A tyrosine on a helix near the C-terminus, with an isoleucine and a cysteine close by, marked one side of the site studied here, and an acidic stretch marked the other. The target was an ArsR-family transcriptional regulator from Bacteriovoracales, possibly a single domain of it, and the binder was a nanobody. All structures and binding effects described here were computed, and none was measured.

Target sequence: MNKVLKKAPIVAENLKLLAHEGRLKILCFLCDGEKSVSELEELTQLSQSQISQYLKKFEDKKIVRIRKDGKWSYYQICDQKMYSLIQSLHDIYCN

Starting nanobody, numbered sequentially rather than by an antibody scheme: QVKLQESGGGLVQPGESLTLSCAVSVRIFRNSTVGWYRQAPGKQREMVASINSYGSTNYLDSVKGRFTVSRDNTKNTVKLQMNSLKPEDTAIYYCNAFFFEDDEAENYWGQGTQVTVSS

Computed backbone of the complex, before any changes:
């Protein structure tokens, strides 16, 4: 308990980022590996513009980064703390 | 360094089944999420199914109920059981392993295996 209280501002900021259905869906699928906007559109059923907007927010917060492979852009979760948090949510709610 | 090898592809009739297998290097298997992706000619790659290190799965909506992904921790393999195959499932199927090592996210891909469902 005492360790969580010392890190409360960081944890709260991460939880606020996850407190939106669309953002949570995108991050969950990015924990399965890198994805293009087209792949995320198929998986989440969100619009391309919504996905691009959320990915921009994640990139600005350094949660994801872009990897270019020829003409294609792939988004990759690059924050291990966020990855671990989402994996814990998967374990709690989906098992 | 890291090697992923797919197997089990082939030519089948509509309605038939195939099992794909992905052998994953021992070093990374227990800490990786393994995903199956497919790419048909002229189309973009799509994720079909994934299974994380805890055994939680995700599926593309169009394959739910027909495809099942599973992992065998004793053989370091991930399998994709594909039932009720349709011509639309024709593609090269790729295995991907995603994990963090030394605070860096890593993606490794296999070479792919062809699945053809005759029309």
């Amino acid at each position: 308990m005492n360790k969580v209280l010392k890190k409360a501002p960081i944890v709260a900021e991460n939880l606020k980022l996850l407190a939106h259905e669309g953002r949570l869906k995108i991050l969950c699928f990015l924990c399965d590996g890198e994805k293009s906007v087209s792949e995320l559109e198929e998986l989440t059923q969100l619009s391309q513009s919504q996905i691009s907007q959320y990915l921009k927010k994640f990139e600005d917060k350094k949660i994801v980064r872009i990897r270019k492979d020829g003409k294609w852009s792939y988004y990759q979760i690059c924050d291990q703390k966020m990855y671990s948090l989402i994996q814990s949510l998967h374990d709690i709610y989906c098992n | 360094q890291v090697k992923l090898q797919e197997s089990g592809g082939g030519l089948v009739q509509p309605g038939e089944s195939l099992t794909l297998s992905c052998a994953v290097s021992v070093r990374i298997f227990r800490n990786s999420t393994v995903g199956w992706y497919r790419q048909a000619p002229g189309k973009q790659r799509e994720m079909v199914a994934s299974i994380n290190s805890y055994g939680s799965t995700n599926y593309l909506d169009s394959v739910k109920g027909r495809f099942t992904v599973s992992r065998d921790n004793t053989k370091n393999t991930v399998k994709l059981q594909m039932n009720s195959l349709k011509p639309e499932d024709t593609a090269i199927y790729y295995c991907n392993a995603f994990f963090f090592e030394d605070d860096e996210a890593e993606n490794y891909w296999g070479q792919g295996t062809q699945v053809t469902v005759s029309s």

In the starting model, the nanobody's CDR3 lay against target Ile77 through Tyr83, while its CDR1 and CDR2 met target Asp32. Its framework residues Gln44, Arg45 and Met47 rested on target Trp72, Tyr74 and Lys35, respectively. Every swap below was made in the nanobody, on the current lead, which was initially the starting sequence.

The first design was Asn58→Ser + Phe98→Glu. Asn58, in CDR2, had hydrogen-bonded to target Asp32, and Phe98, in CDR3, had packed against target Ile77 and Tyr83. Predicted affinity was much lower, and no reliable complex emerged. Placing a carboxylate against that nonpolar surface was a plausible cause, although the two swaps were not separated.

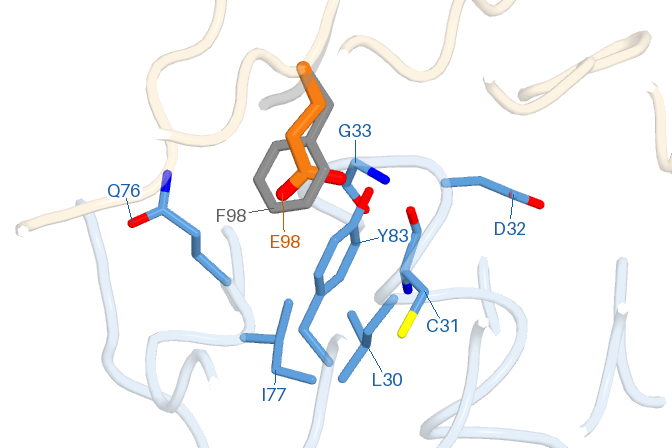
Phe98→Glu near target Ile77 and Tyr83, with the old side chain gray, the new one orange and target residues blue. Only one of the repeated predictions is pictured each time, with dashes for its possible hydrogen bonds; a bond that most other predictions lack is treated as absent in the text.

In Ser56→Ala + Phe100→Tyr, the CDR2 serine had only grazed target His90, whereas the CDR3 phenylalanine had covered target Cys78, Asp79, Gln80 and Tyr83. The calculation strongly disfavored the pair and could not place it with confidence. Tyrosine adds only a hydroxyl, which may have lacked room or a partner.

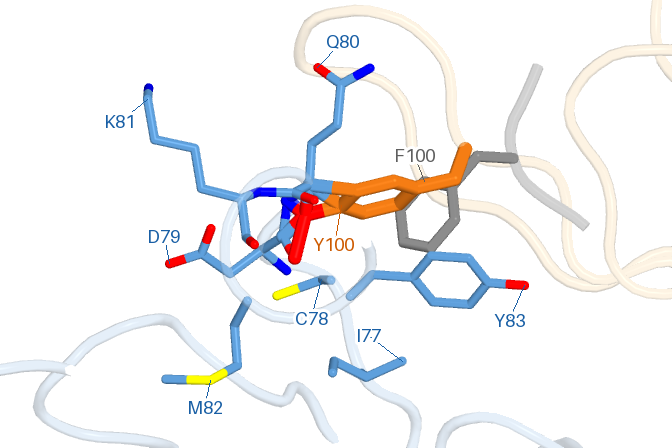
Phe100→Tyr beside target Cys78, Asp79, Gln80 and Tyr83.

Asn52→Asp + Phe100→His changed the same ring along with a CDR2 residue that had brushed target Gln87. By the model, this nanobody was far less likely to bind, and its position was uncertain. The smaller, more polar histidine may have covered the patch poorly, and the added negative charge could also have contributed.

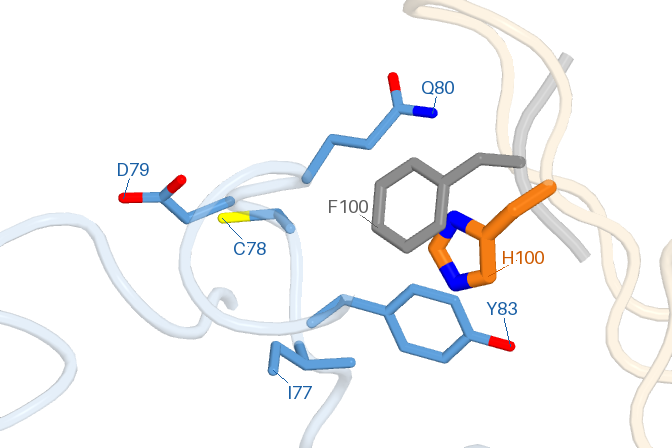
Phe100→His with target Ile77 through Gln80 and Tyr83.

Ser50→Arg + Phe100→Met + Glu104→Tyr again altered the residue over target Tyr83. Ser50, in CDR2, had made marginal contact with target Asp32, as had Glu104, in CDR3, with target Arg65. Predicted affinity fell steeply, leaving no dependable structure. Methionine lacks a flat aromatic face, and arginine may have been too bulky for position 50.

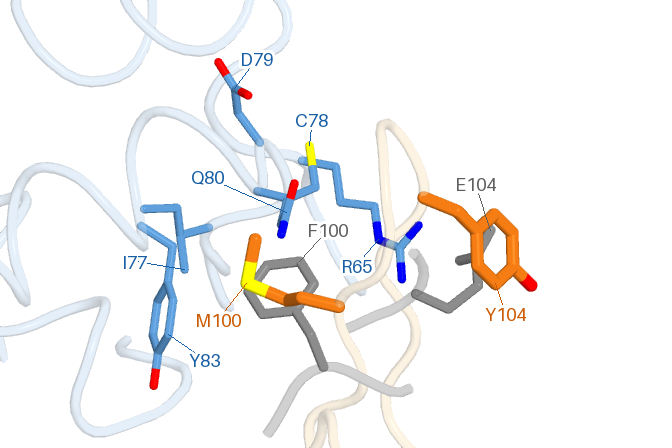
Phe100→Met + Glu104→Tyr with target Arg65, Cys78, Gln80 and Tyr83.

Phe99→Trp + Asp103→Gly + Asn107→Asp was confined to CDR3. Phe99 had made no persistent contact, while Asp103 and Asn107 had lightly touched target Gln80 and Gln76, respectively. The design was heavily disfavored by the calculation and had no settled binding mode. The old contacts did not explain so large a loss; the loop's shape may have been disturbed.

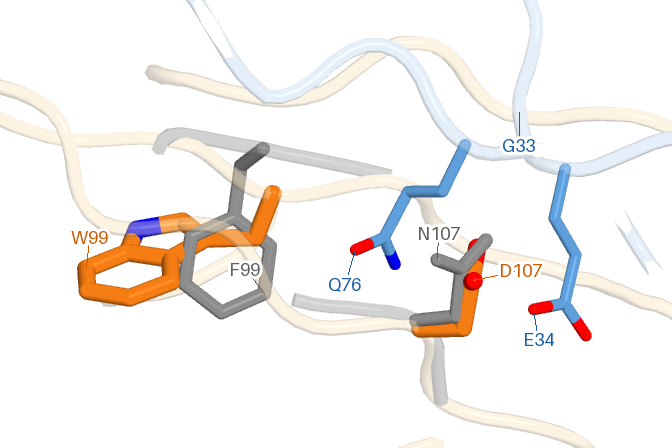
Phe99→Trp + Asn107→Asp near target Gly33, Glu34 and Gln76.

Phe100→Asn + Asn107→Tyr exchanged the ring over target Cys78 and Tyr83 for an amide, and the amide beside target Gln76 for a ring. Binding became much less likely by the model, which found no convincing arrangement. Asparagine probably supplied too little nonpolar surface at position 100.

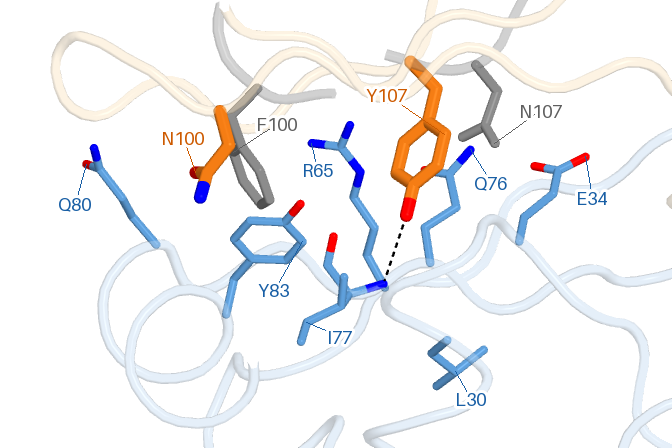
Phe100→Asn + Asn107→Tyr with target Gln76, Ile77, Gln80 and Tyr83.

Ser56→Asp + Asp103→Asn involved residues that had just reached target His90 and Gln80, respectively. Predicted affinity was higher, and this design became the current lead. Asp56 remained peripheral, but Asn103 formed a backbone hydrogen bond to target Gln80. Removing a negative charge not far from target Asp79 may have let the loop settle closer, though neither swap was tested alone.

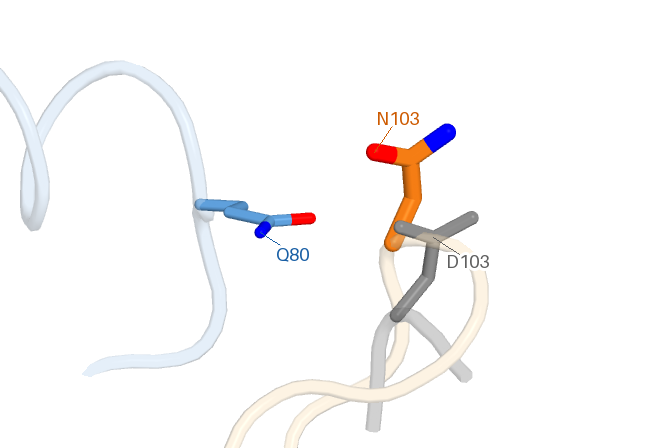
Asp103→Asn beside target Gln80.

Asn58→Ser + Phe98→Tyr + Phe100→His altered the hydrogen-bond partner of target Asp32 and both rings resting on target Tyr83. Against the current lead, the calculation disfavored it by a wide margin and gave no trustworthy complex. Making both rings more polar probably weakened their packing.

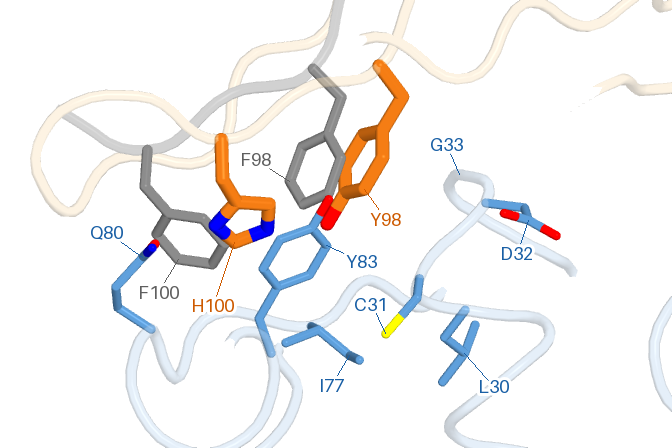
Phe98→Tyr + Phe100→His with target Ile77, Gln80 and Tyr83.

In Ala105→Trp + Asn107→Thr, the CDR3 alanine had packed on target Cys78 and hydrogen-bonded through its backbone to target Arg65; Asn107 had skirted target Arg65 and Gln76. Predicted affinity was lower. The nanobody shifted, with Trp105 lying against target Cys31, Asp32, Gly33 and Gln76 and bonding to the backbone of target Ile77, while Thr107 lost contact. Nanobody Asn52 and Tyr54 gained hydrogen bonds, but framework Tyr37 and Gln44 lost theirs to target Glu34 and Ser36. The indole apparently found room only at the framework's expense.

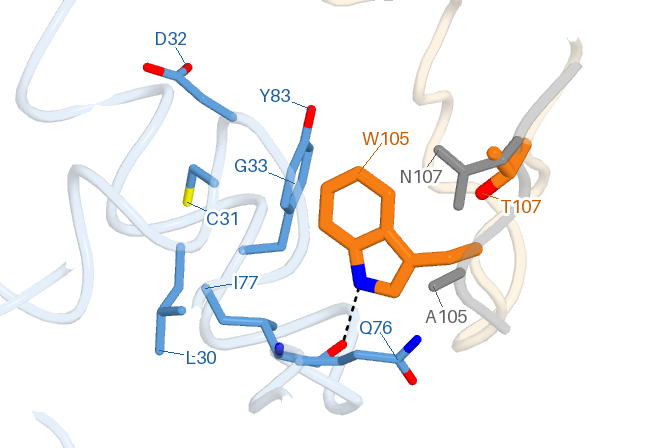
Ala105→Trp + Asn107→Thr with target Cys31, Asp32, Gly33, Gln76 and Ile77.

Asp56→Ser + Asn58→Leu + Ala105→Pro changed residues that had met target His90, Asp32, and Arg65 with Cys78, respectively. Predicted affinity was essentially unchanged, and the current lead was retained. Leu58 packed against target Phe29 and Asp32, and Pro105 against target Gln76 and Cys78, each without its predecessor's hydrogen bond. Nanobody Glu104 gained a salt bridge to target Arg65, while some framework packing was lost. Gains and losses seemed to cancel, and the side-chain hydrogen bond from position 58 appeared dispensable.

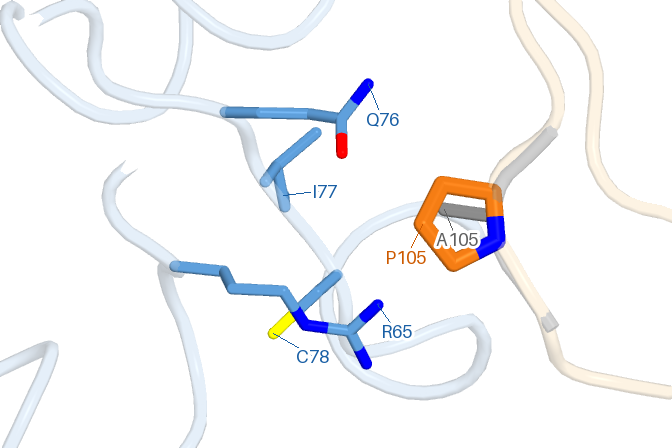
Ala105→Pro with target Arg65, Gln76, Ile77 and Cys78.

Asn58→His + Phe100→Leu replaced the amide bonded to target Asp32 and the ring over target Cys78 through Tyr83. By the model, the result was less likely to bind. His58 packed on target Phe29 instead, and Leu100 kept much of the old footprint, trading target Asp79 for Ile77. Nanobody Thr33 and Tyr54 gained hydrogen bonds, but Tyr37 and Arg45 lost theirs to target Glu34 and Tyr74. Leucine may have been an incomplete substitute for a ring, and the framework losses probably mattered too.

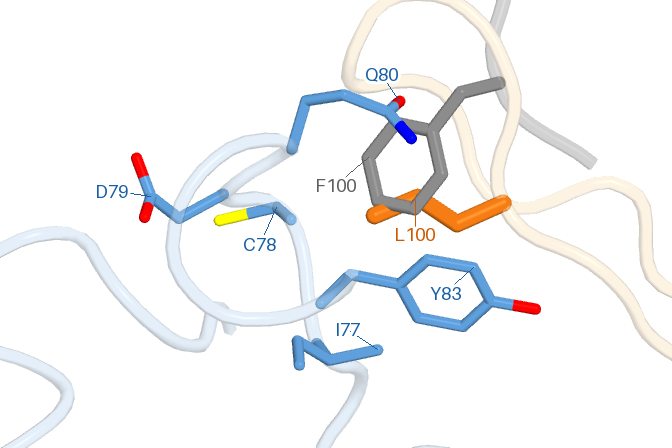
Phe100→Leu with target Ile77 through Gln80 and Tyr83.

Ser50→Trp + Asn103→Lys enlarged a residue at the edge of target Asp32 and another whose backbone had bonded to target Gln80. The calculation strongly disfavored the combination, and its placement was unreliable. Crowding by the indole was one possible cause, and the lysine's effect on CDR3 was another.

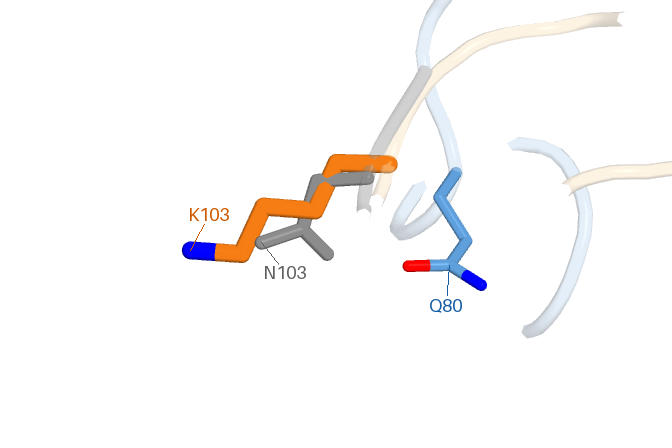
Asn103→Lys beside target Gln80.

Arg30→Ser + Tyr54→His changed a CDR1 and a CDR2 residue, neither of which had touched the target consistently. The pair was favored by the calculation and became the current lead. Neither new residue made steady contact, so the contacts did not account for the gain.

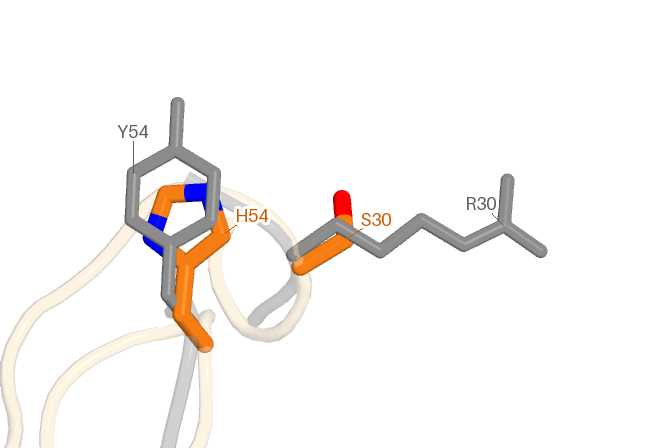
Arg30→Ser + Tyr54→His, with no target residue near enough to be drawn.

Ser50→Glu + Phe100→Asn revisited the serine bordering target Asp32 and the ring on target Cys78 and Tyr83. Predicted affinity dropped sharply, and no well-defined complex formed. Glutamate could have repelled the target's aspartate, while asparagine again removed a large nonpolar face.

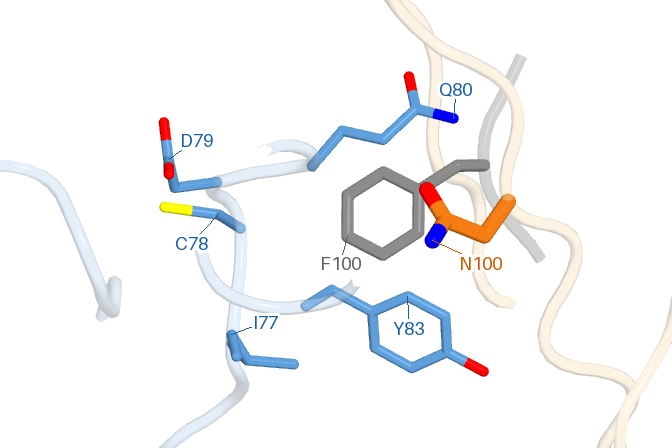
Phe100→Asn with target Cys78, Asp79, Gln80 and Tyr83.

In Asn58→Tyr + Phe100→Trp + Asn107→Ser, the asparagines had by then been hydrogen-bonded to target Asp32 and Gln76, respectively, and Phe100 had kept its usual patch. This design was more likely to bind, by the model, and took over as the current lead. Tyr58 packed against target Asp32 and Leu43, Trp100 covered the same residues as phenylalanine, and Ser107 only brushed target Gln76. Nanobody Ser50 gained a hydrogen bond to the backbone of target Asp32, whereas Thr33 lost its packing there. Broader aromatic surfaces may have outweighed the lost hydrogen bonds, but no single swap could be credited.

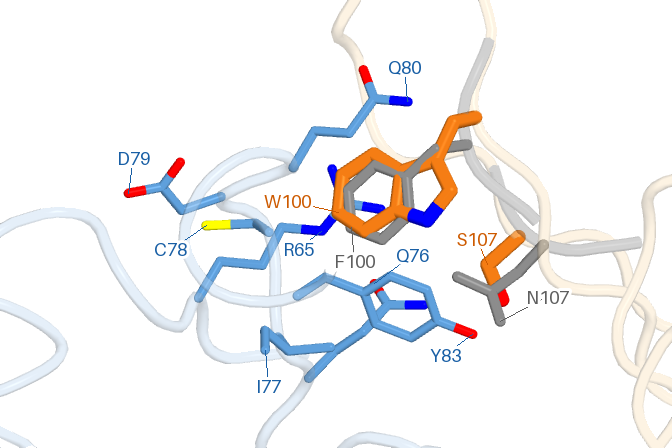
Phe100→Trp + Asn107→Ser with target Gln76, Cys78, Asp79, Gln80 and Tyr83.

Ser50→Thr + Phe98→Asn altered the serine now bonded to the backbone of target Asp32 and the ring on target Ile77 and Tyr83. Predicted affinity was far lower, with no credible bound structure. Loss of the ring was the likelier cause, although threonine's extra methyl group may also have fitted badly.

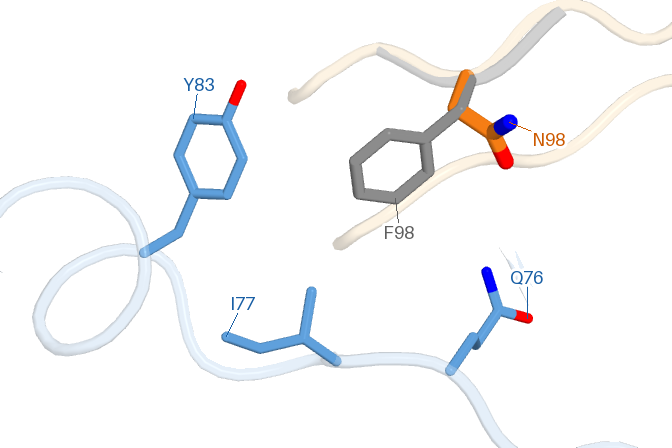
Phe98→Asn with target Gln76, Ile77 and Tyr83.

Asp56→Gly + Tyr58→Ser + Phe98→Trp replaced residues that had grazed target His90, packed on target Asp32 and Leu43, and packed on target Ile77 and Tyr83, respectively. The calculation was about indifferent, so the current lead stood. Gly56 lost contact, Ser58 hydrogen-bonded to target Asp32, and Trp98 preserved the phenylalanine's packing. Serine was thus tolerable at position 58 in this setting, which pointed to the accompanying ring swaps as the main problem in the earlier Ser58 designs.

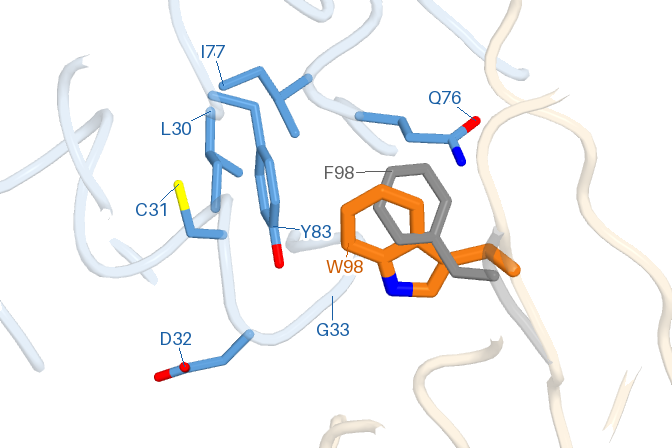
Phe98→Trp with target Asp32, Gly33, Ile77 and Tyr83.

The best design overall carried Arg30→Ser + Tyr54→His + Ser56→Asp + Asn58→Tyr + Phe100→Trp + Asp103→Asn + Asn107→Ser. Its predicted affinity was much higher than that of the starting nanobody, and its interface was modelled with confidence.

Final sequence: QVKLQESGGGLVQPGESLTLSCAVSVRIFSNSTVGWYRQAPGKQREMVASINSHGDTYYLDSVKGRFTVSRDNTKNTVKLQMNSLKPEDTAIYYCNAFFWEDNEAESYWGQGTQVTVSS

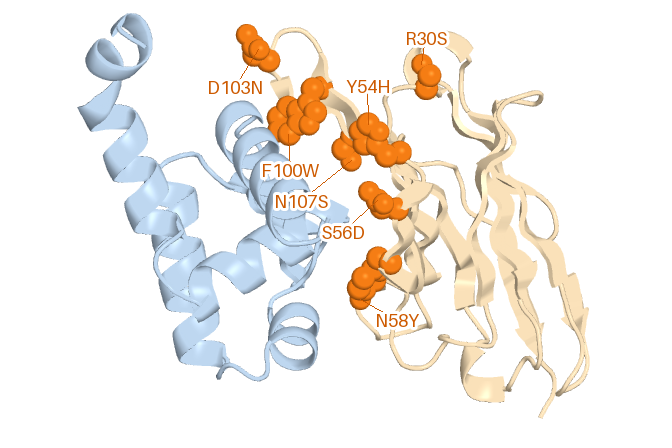
The final complex, with the target pale blue, the nanobody pale orange and the side chains that differ from the start as orange spheres.

The predictions favored, above all, large and mostly nonpolar rings at nanobody positions 98 and 100, covering target Ile77 through Gln80 and Tyr83. Phenylalanine or tryptophan served at both, with Phe98 and Trp100 in the best design. Every design with another residue at either position, even tyrosine, was disfavored, although each also carried other swaps. Near target Asp32, the predictions favored keeping Ser50, since all designs with larger residues there fared very poorly. Position 58 accepted either a small hydrogen-bonding side chain or a packing one such as leucine or tyrosine.

The framework also carried the modelled interface: Tyr37 and Trp109 lay on target Glu34, Gln44 and Arg45 on the target's Trp72 and Tyr74 strand, and Met47 on target Asp32 and Gly33. A compact alanine or proline at position 105 suited the surface at target Cys78. The features to avoid, by these predictions, were polar or non-aromatic residues at positions 98 and 100, bulk at positions 50 and 105, and new contacts gained at the cost of the framework's hydrogen bonds.